# Editing a nanobody against an ABM domain-containing protein

This site on an ABM domain-containing protein poses a problem of mixed chemistry. Acidic side chains lie among aromatic rings, spread over helices, strands and loops, and a binder must balance covering nonpolar surface against the cost of stripping water from charged groups. All structures and outcomes described here are model predictions, and none comes from an experiment.

Target sequence: MYTATFTFMPGEFDEAFYALDESIAQLTRAMPGYLGEESWTNASTGLVSNVYYWESMEALQALMKHPAHLDAKRQQARWLKGYQVVIAQVVSSYGDGGIEHPLAPRALANRGD

Starting nanobody: EVQLVESGGGVVQPGRSLRLSCAASGFDLSLEAMHWVRQAPGKGLEWIGNIRFGGYKNYNPSLKSLVTISRDDSTNTLYLQMNSLRAEDTAIYYCARSGHFFSSSGGDFKFFRYWGKGTLVTVSS

Here is the predicted structure of the unmutated complex.
């Protein structure tokens, strides 16, 4: 399993941004091997960090190479004041079931079941 | 065209339960992050919770024991179950949809692009 973490500083969003956001979201959520997402906002800085969960690197690469995703990357400076991407392999995943999480079904041993 | 229509509001006695509905059209609500938000008279917006892709839910910690969010994918309908209602639960209740870049965390309403018109719930004896 892999994570892709996209951390960014929002700029000004327009209708073109919202249309592209919807298109990428619809594409991503329909892709085989997409496990889910979560998003975090730092209220003090305004930074947003989106974490995407993937079954395999092949599945993640299919998104990264998709023409619509490449088009979004080419235009990001219109809407973002800066960004950072981190792609990481999941070594371990567990929890107590106290929060709902996209990887919670894959960590059942630690939920007290 | 994206539309969200809330229903199920009205006058209800304290201590009773109420289920609100949000009929979605123009998109598949099971693929999106869907939120419930309320606004009490003379107050700001208060985020209640959401349900997102995969059926995962987050709640405002102060309301978590009082509410349940669910959806029915076959009817493209979002629900809010509210229990043990009190006068302070009197508010306009909205459903809303956030975008892909914005978040399960709630509270930043500028990122909610689509809103319903709301349904009024009045808790009164």
């Amino acid at each position: 399993m892999y994570t892709a973490t996209f951390t960014f500083m929002p700029g000004e969003f327009d209708e073109a941004f919202y249309a592209l956001d919807e298109s990428i979201a619809q594409l991503t959520r329909a892709m085989p091997g997409y496990l889910g997402e979560e998003s975090w906002t730092n209220a003090s800085t305004g930074l947003v960090s989106n974490v995407y969960y993937w079954e395999s690197m092949e599945a993640l690469q299919a998104l990264m190479k998709h023409p619509a995703h490449l088009d979004a990357k080419r235009q990001q400076a219109r809407w973002l004041k800066g960004y950072q991407v981190v792609i990481a392999q999941v070594v371990s995943s567990y929890g107590d079931g106290g929060i709902e999480h996209p990887l919670a079904p894959r960590a059942l041993a630690n939920r007290g079941d | 065209e994206v539309q969200l229509v809330e229903s199920g509001g009205g006058v209800v006695q304290p201590g009773r339960s109420l289920r609100l509905s949000c009929a979605a059209s123009g998109f598949d609500l099971s693929l999106e992050a869907m939120h419930w938000v309320r606004q009490a008279p003379g107050k700001g917006l208060e985020w209640i919770g959401n349900i997102r892709f995969g059926g995962y839910k987050n709640y405002n910690p102060s309301l978590k024991s009082l509410v349940t969010i669910s959806r029915d994918d076959s009817t493209n309908t979002l629900y809010l179950q509210m229990n043990s209602l009190r006068a302070e639960d009197t508010a306009i209740y909205y459903c809303a949809r956030s975008g892909h870049f914005f978040s399960s965390s709630g509270g930043d309403f500028k990122f909610f692009r689509y809103w319903g018109k709301g349904t009024l719930v009045t808790v009164s004896s």

Residues are numbered sequentially along each chain, without an antibody numbering scheme, and every edit is to the binder. At the start, the binder's CDR1 loop meets target Arg29, and CDR2 reaches target Arg29, Tyr34, Gly36 and the loop from Glu100 to Pro102. CDR3 lies along the target's acidic helix and the neighboring phenylalanines.

## Lysine 57 to asparagine and phenylalanine 102 to isoleucine

This mutant scores about level with the starting design, which is kept. In CDR2, Asn57 preserves the packing and backbone hydrogen bond with target Glu100. In CDR3, Ile102 gives up the ring's contacts with target Phe8, Phe13 and Phe17 and only grazes Ser39. A new hydrogen bond from binder Arg52 to the backbone of target Glu37 may offset that loss.

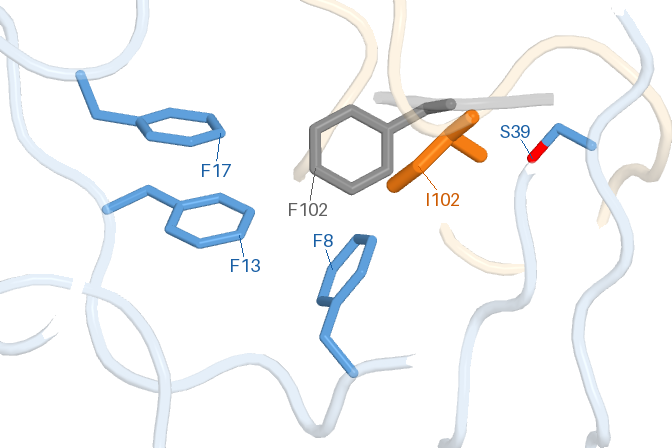
Phenylalanine 102 to isoleucine, with the old side chain in gray, the new one in orange, and target Phe8, Phe13, Phe17 and Ser39 in blue. In every panel, a dashed line is a polar contact in that particular model; the text counts only contacts that most of the models share.

## Phenylalanine 53 to glutamate

The edit is predicted to weaken binding and is dropped. Phe53, in CDR2, rests against target Arg29, Tyr34 and Gly36, whereas the mutant cannot be placed reliably on the target. A carboxylate is probably a poor substitute for the ring's flat surface, even with an arginine nearby.

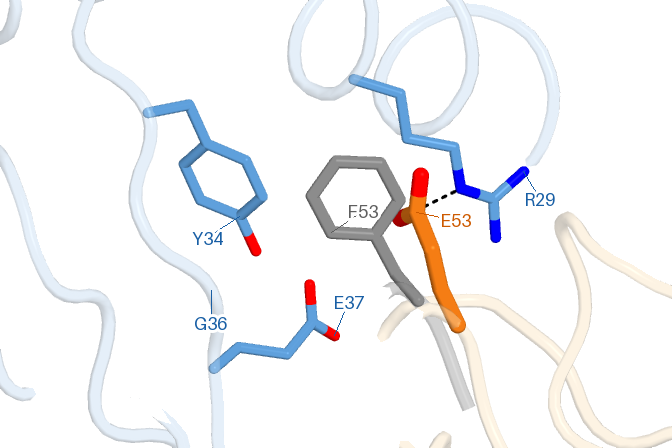
Phenylalanine 53 to glutamate, beside target Arg29, Tyr34, Gly36 and Glu37.

## Glutamate 32 to phenylalanine

This CDR1 edit is predicted to strengthen binding, and the mutant becomes the best design so far. The salt bridge from Glu32 to target Arg29 gives way to ring packing against Glu22 and Ala25 on the target helix, while binder Phe102 gains contact with target Val48. Covering the helix near its small alanine appears to be worth more than an ion pair that competes with water.

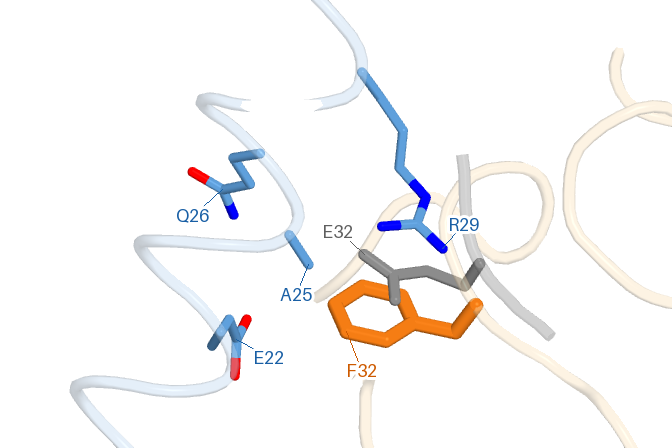
Glutamate 32 to phenylalanine, with target Glu22, Ala25, Gln26 and Arg29.

## Tyrosine 56 to leucine and arginine 113 to leucine

The pair is computed to be roughly neutral and is not retained. Leu56 in CDR2 covers target Glu100, His101 and Pro102 as tyrosine does. Leu113 in CDR3 stays against target Tyr18 but loses the salt bridge to Glu15, which suggests that this bridge is dispensable.

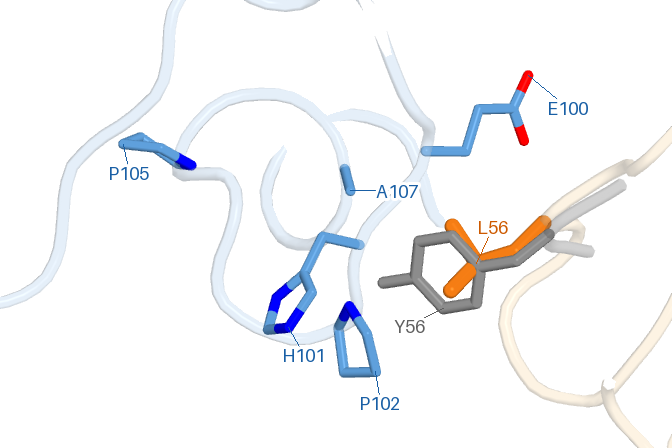
Tyrosine 56 to leucine, near target Glu100, His101 and Pro102.

## Glycine 99 to glutamine and serine 104 to tyrosine

Predicted binding hardly changes, so neither CDR3 edit is kept. Gly99 only brushes target Asp21, while Gln99 reaches target Tyr18. Tyr104, like the serine, remains at the fringe of target Ser39. The added bulk may disturb the loop, since binder His100, Phe101 and Phe111 lose their packing against target Tyr52, Asp21 and Phe13, respectively.

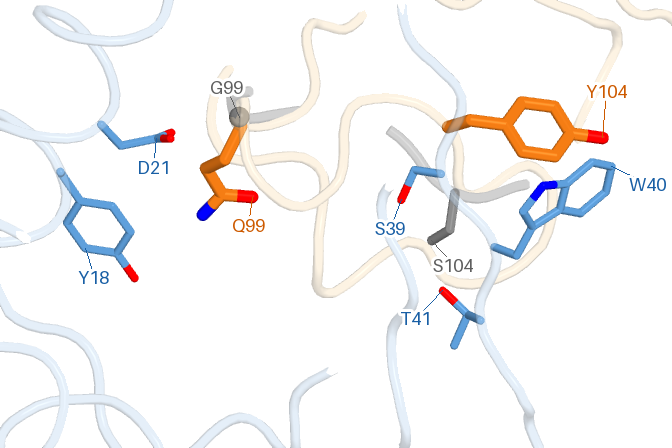
Glycine 99 to glutamine and serine 104 to tyrosine, with target Tyr18, Asp21, Ser39, Trp40 and Thr41.

## Methionine 34 to leucine

The mutant scores about the same as the best design so far, and methionine stays. Neither side chain at this CDR1 position makes lasting contact with the target, as suits a conservative swap with little effect.

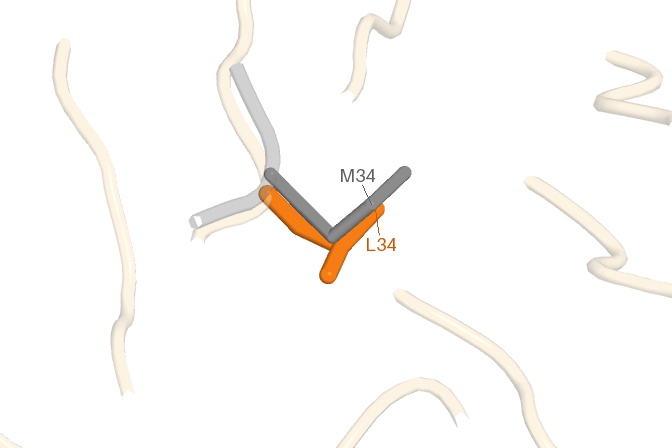
Methionine 34 to leucine, with no target residue near enough to draw.

## Phenylalanine 32 to tyrosine and tyrosine 56 to arginine

By the model, this mutant is about as likely to bind as the best design so far, which stands. Tyr32 keeps the helix packing and adds a hydrogen bond to target Glu22. Arg56 keeps the loop contacts, pairs with target Glu38 and bonds to the backbone of target Glu37. Binder Ser105 also bonds to the backbone of target Ser39. These polar gains may only repay the cost of displacing water.

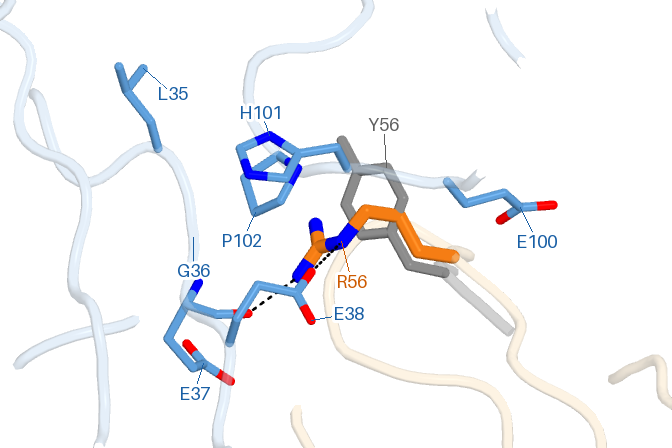
Tyrosine 56 to arginine, among target Glu37, Glu38, Glu100, His101 and Pro102.

## Phenylalanine 32 to lysine

Lysine is computed to be unfavorable, and Phe32 remains. The ring that covers target Glu22 and Ala25 is gone, and no dependable arrangement of the complex emerges. A flexible cation probably covers this patch poorly and may be repelled by target Arg29.

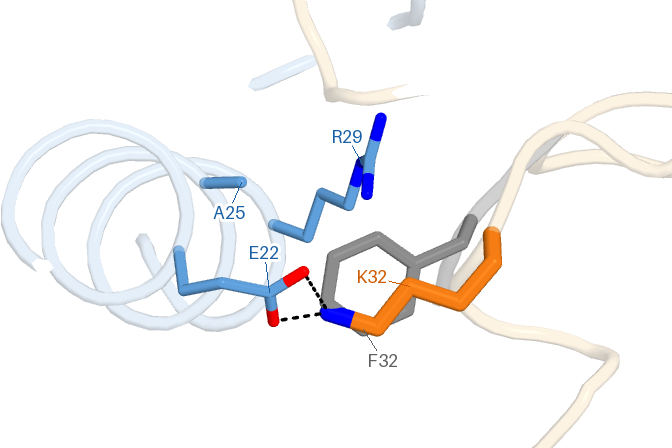
Phenylalanine 32 to lysine, near target Glu22, Ala25 and Arg29.

## Phenylalanine 53 to tryptophan

This edit leaves predicted binding about where it is and is set aside. Trp53 retains the contacts with target Arg29 and Tyr34 and extends over Leu35 and Gly36. The patch seems to have room for a larger ring without rewarding it.

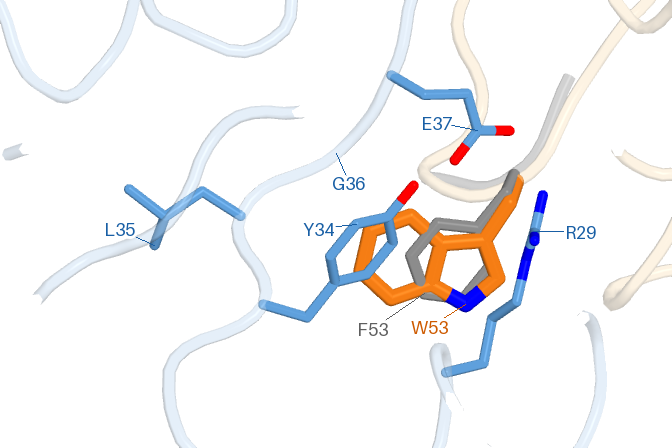
Phenylalanine 53 to tryptophan, with target Arg29, Tyr34, Leu35 and Gly36.

## Phenylalanine 32 to tyrosine and arginine 97 to histidine

The mutant scores on a par with the best design so far and is not adopted. Tyr32 holds onto target Ala25 but no longer lies against Glu22. In CDR3, His97 loses arginine's salt bridge to the same glutamate and finds no stable partner. The contacts do not explain why these losses cost so little.

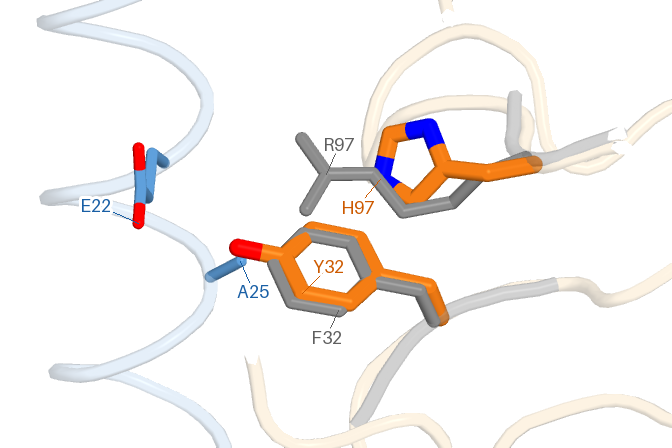
Phenylalanine 32 to tyrosine and arginine 97 to histidine, beside target Glu22 and Ala25.

## Phenylalanine 53 to tyrosine

The swap is computed to be neutral, so Phe53 stays. Tyr53 lies against target Arg29 and Tyr34 just as phenylalanine does, suggesting that the shared ring matters and the hydroxyl adds little.

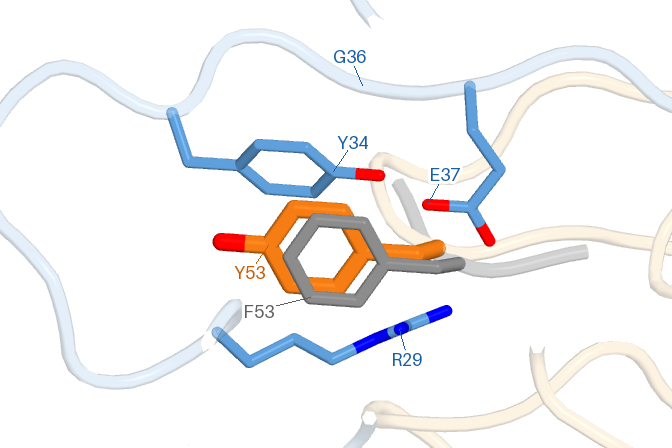
Phenylalanine 53 to tyrosine, with target Arg29, Tyr34, Gly36 and Glu37.

## Arginine 52 to serine

The model finds this mutant less likely to bind, and it is discarded. Arg52 in CDR2 only skims target Glu37, Glu38 and Glu100, and serine keeps no regular contact. Binder Lys57 loses its backbone hydrogen bond to target Glu100, although binder Phe53 and His100 gain packing against target Glu37 and Thr28, respectively. Charges attract without close contact, so the arginine may help hold CDR2 over this acidic cluster.

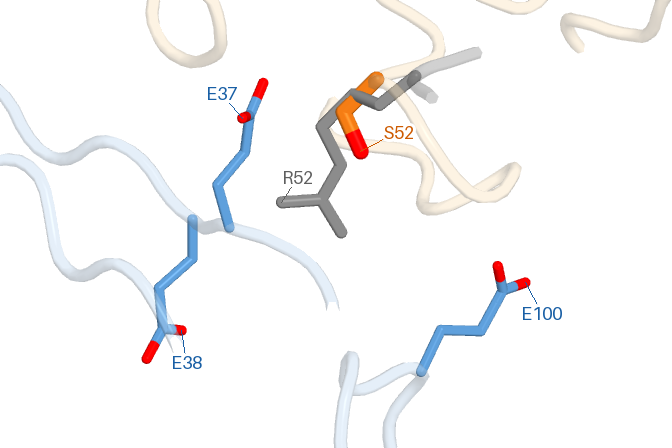
Arginine 52 to serine, near target Glu37, Glu38 and Glu100.

## Glycine 54 to lysine, tyrosine 56 to arginine, asparagine 58 to lysine and arginine 113 to histidine

Together these edits are predicted to strengthen binding, and all are carried forward. In CDR2, where Gly54 and Asn58 have no steady partners, Lys54 brushes target Tyr34 and Leu35, and Lys58 forms a salt bridge with target Glu38. Arg56 maintains the packing along target Glu100 to Pro102. His113 stays on target Tyr18 and replaces the salt bridge to Glu15 with a hydrogen bond.

Elsewhere, binder Arg52 pairs with target Glu38, binder His100 meets target Tyr34, and binder Asp108 bonds to target Thr41. A more positive CDR2 plausibly suits the acidic surface opposite, but no single edit can take the credit.

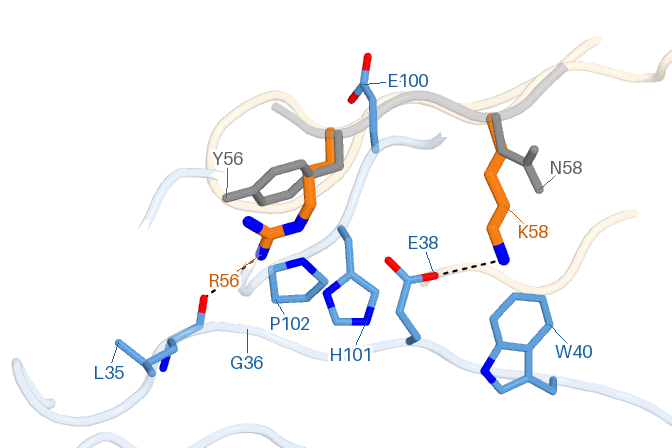
Tyrosine 56 to arginine and asparagine 58 to lysine, with target Glu38, Trp40, Glu100, His101 and Pro102.

## Lysine 57 to tyrosine and glycine 99 to tyrosine

This mutant scores below the best design so far and is dropped. Tyr57 leans on target Glu100 but loses the backbone hydrogen bond to it, and Tyr99 trades glycine's light touch on target Asp21 for packing against Tyr18. Binder Phe53, Arg56 and His100 lose contact with target Gly36, His101 and Tyr34, respectively. Either the added bulk or the lost charge could be responsible.

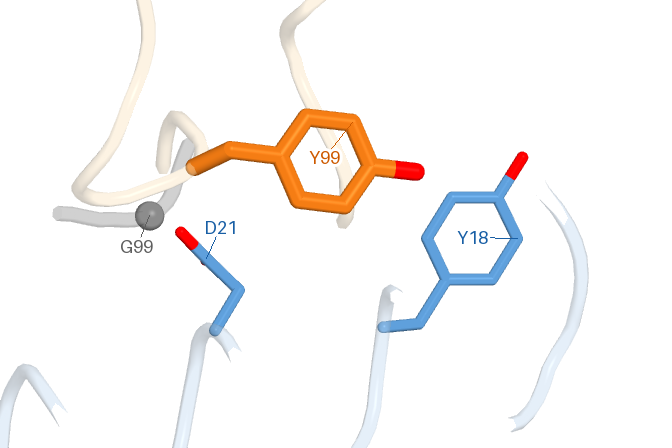
Glycine 99 to tyrosine, beside target Tyr18 and Asp21.

## Phenylalanine 53 to arginine

Arginine is computed to be strongly unfavorable and is rejected. Without the ring over target Arg29, Tyr34 and Gly36, the model settles on no trustworthy binding geometry. Repulsion from target Arg29 may contribute, but glutamate also fares poorly here while tyrosine and tryptophan are tolerated. The simplest inference is that this position needs an uncharged ring.

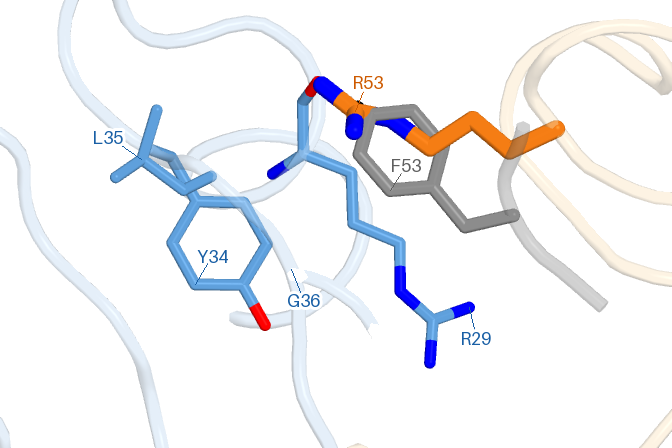
Phenylalanine 53 to arginine, near target Arg29, Tyr34, Leu35 and Gly36.

## Phenylalanine 101 to proline and serine 104 to threonine

By the model, this mutant is far less likely to bind, and it is not kept. Binder Phe101 sits against target Phe6, Phe17 and Asp21, with backbone hydrogen bonds to Asp21 and Asn50, while binder Ser104 touches target Ser39. The mutant's placement is uncertain. Proline removes both the aromatic ring and the backbone NH, making it the likelier cause, though the edits are not tested separately.

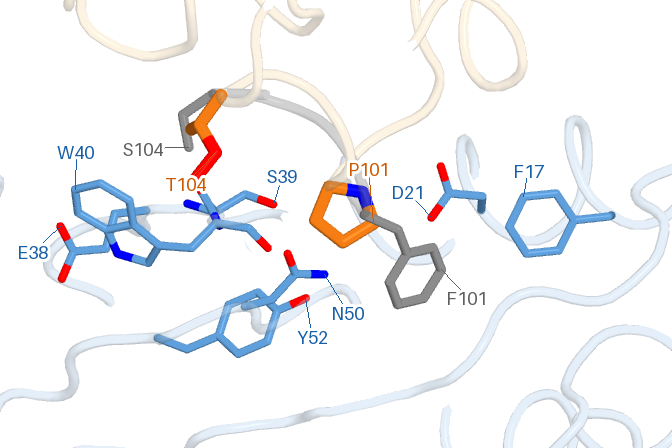
Phenylalanine 101 to proline and serine 104 to threonine, with target Phe17, Asp21, Ser39 and Asn50.

## Leucine 31 to aspartate and lysine 110 to serine

This mutant scores above the best design so far and replaces it. Asp31 in CDR1 keeps the backbone hydrogen bond to target Arg29 but loses leucine's packing there. Ser110 in CDR3 keeps its backbone bond to target Tyr18 and adds contact with Phe13.

Binder Phe32, Phe53 and Phe102 gain contact with target Gln26, Leu35 and Glu37, respectively, while binder His100, Phe101 and Phe102 lose their links to target Tyr34, Asn50 and Phe8. Aspartate may complement the nearby arginine, or the small serine may let CDR3 settle, but their contributions cannot be separated.

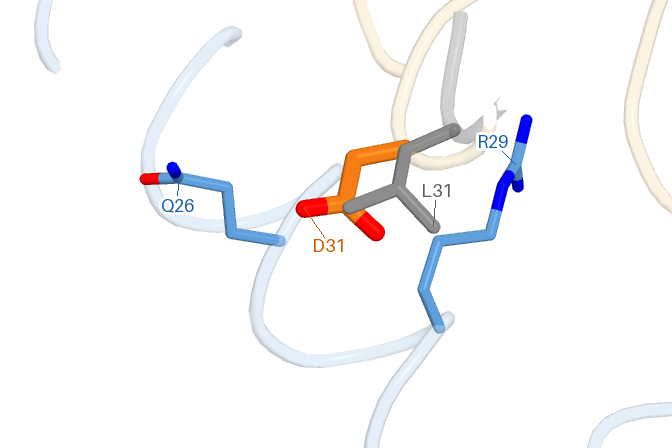
Leucine 31 to aspartate, beside target Gln26 and Arg29.

## Serine 104 to aspartate and phenylalanine 111 to isoleucine

These CDR3 edits are predicted to weaken binding and are left out. Phe111 nestles among target Phe8, Pro10, Phe13 and Val48, whereas Ile111 merely grazes target Tyr18. Asp104 touches target Ser39 but lacks serine's hydrogen bond to its backbone.

Binder Phe102 moves from target Glu37 and Ser39 toward Phe8 and Phe13, binder Ser103 loses its bond to target Thr41, and binder Phe101 regains its bond to target Asn50. Both the lost ring and a new negative charge near an acidic strand could matter.

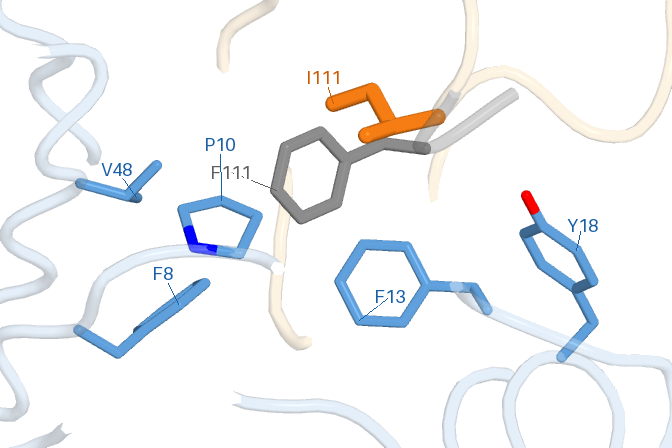
Phenylalanine 111 to isoleucine, among target Phe8, Pro10, Phe13, Tyr18 and Val48.

## Phenylalanine 32 to threonine, arginine 56 to tyrosine, phenylalanine 111 to isoleucine and histidine 113 to phenylalanine

The mutant scores far below the best design so far and is discarded. The model cannot position it with confidence, so its contacts are unknown. The edits remove the Phe32 ring from the target helix, Arg56 from target His101 and Pro102, the Phe111 ring from its nonpolar patch, and the His113 hydrogen bond to target Glu15. Earlier mutants cast suspicion on positions 32 and 111, but this one isolates neither.

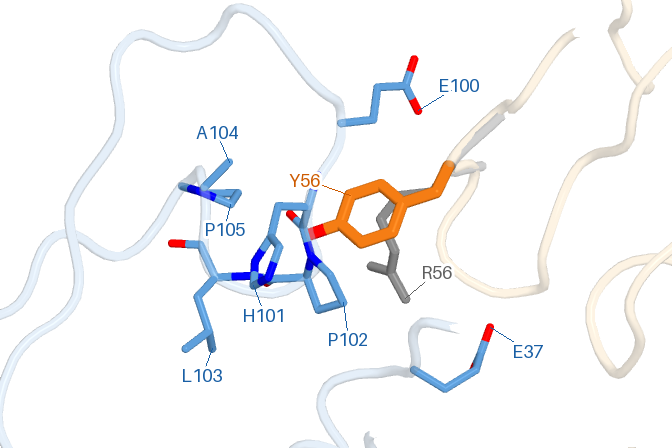
Arginine 56 to tyrosine, with the mutant laid onto the earlier design's pose near target Glu37, Glu100, His101 and Pro102.

## The resulting design and what this target wants

The best design overall is the mutant that introduces Asp31 and Ser110. It also carries Phe32, Lys54, Arg56, Lys58 and His113, scores far above the start, and has a confidently predicted interface.

Final sequence: EVQLVESGGGVVQPGRSLRLSCAASGFDLSDFAMHWVRQAPGKGLEWIGNIRFKGRKKYNPSLKSLVTISRDDSTNTLYLQMNSLRAEDTAIYYCARSGHFFSSSGGDFSFFHYWGKGTLVTVSS

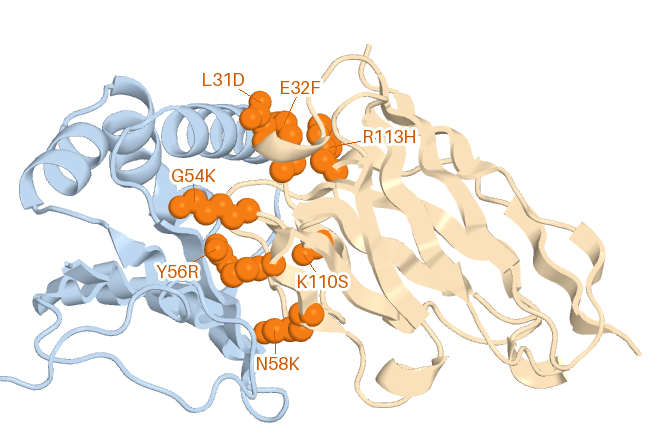
The whole final complex, with the target in pale blue, the binder in pale orange, and side chains that differ from the start as orange spheres.

The predictions favor aromatic rings at binder positions 32 and 53. The first covers target Glu22, Ala25 and Gln26, and the second covers target Arg29 and Tyr34 to Gly36. Phenylalanine suffices at both. The predictions also favor keeping binder Phe101 against target Phe6 and Phe17, and binder Phe111 among target Phe8, Pro10, Phe13 and Val48, although that evidence comes from combined edits.

Around these rings, the model prefers a positive CDR2 facing target Glu37, Glu38 and Glu100. Binder Arg52 has the clearest support, while Lys54, Arg56 and Lys58 are favored as a group with His113, and Asp31 and Ser110 as a pair. In the modelled complex, the CDR3 backbone at positions 99 to 101 bonds to target Asp21, and binder serines 103 to 105 bond along the target strand at Ser39 and Thr41. Binder positions 56 and 113 accept varied side chains.

The predictions argue against a charge at binder position 32 or 53, against removing Arg52, and, less certainly, against proline at 101 or isoleucine at 111. Mutants with extra bulk at 99 or 104 bring no computed gain, so small residues remain the better-supported choice there.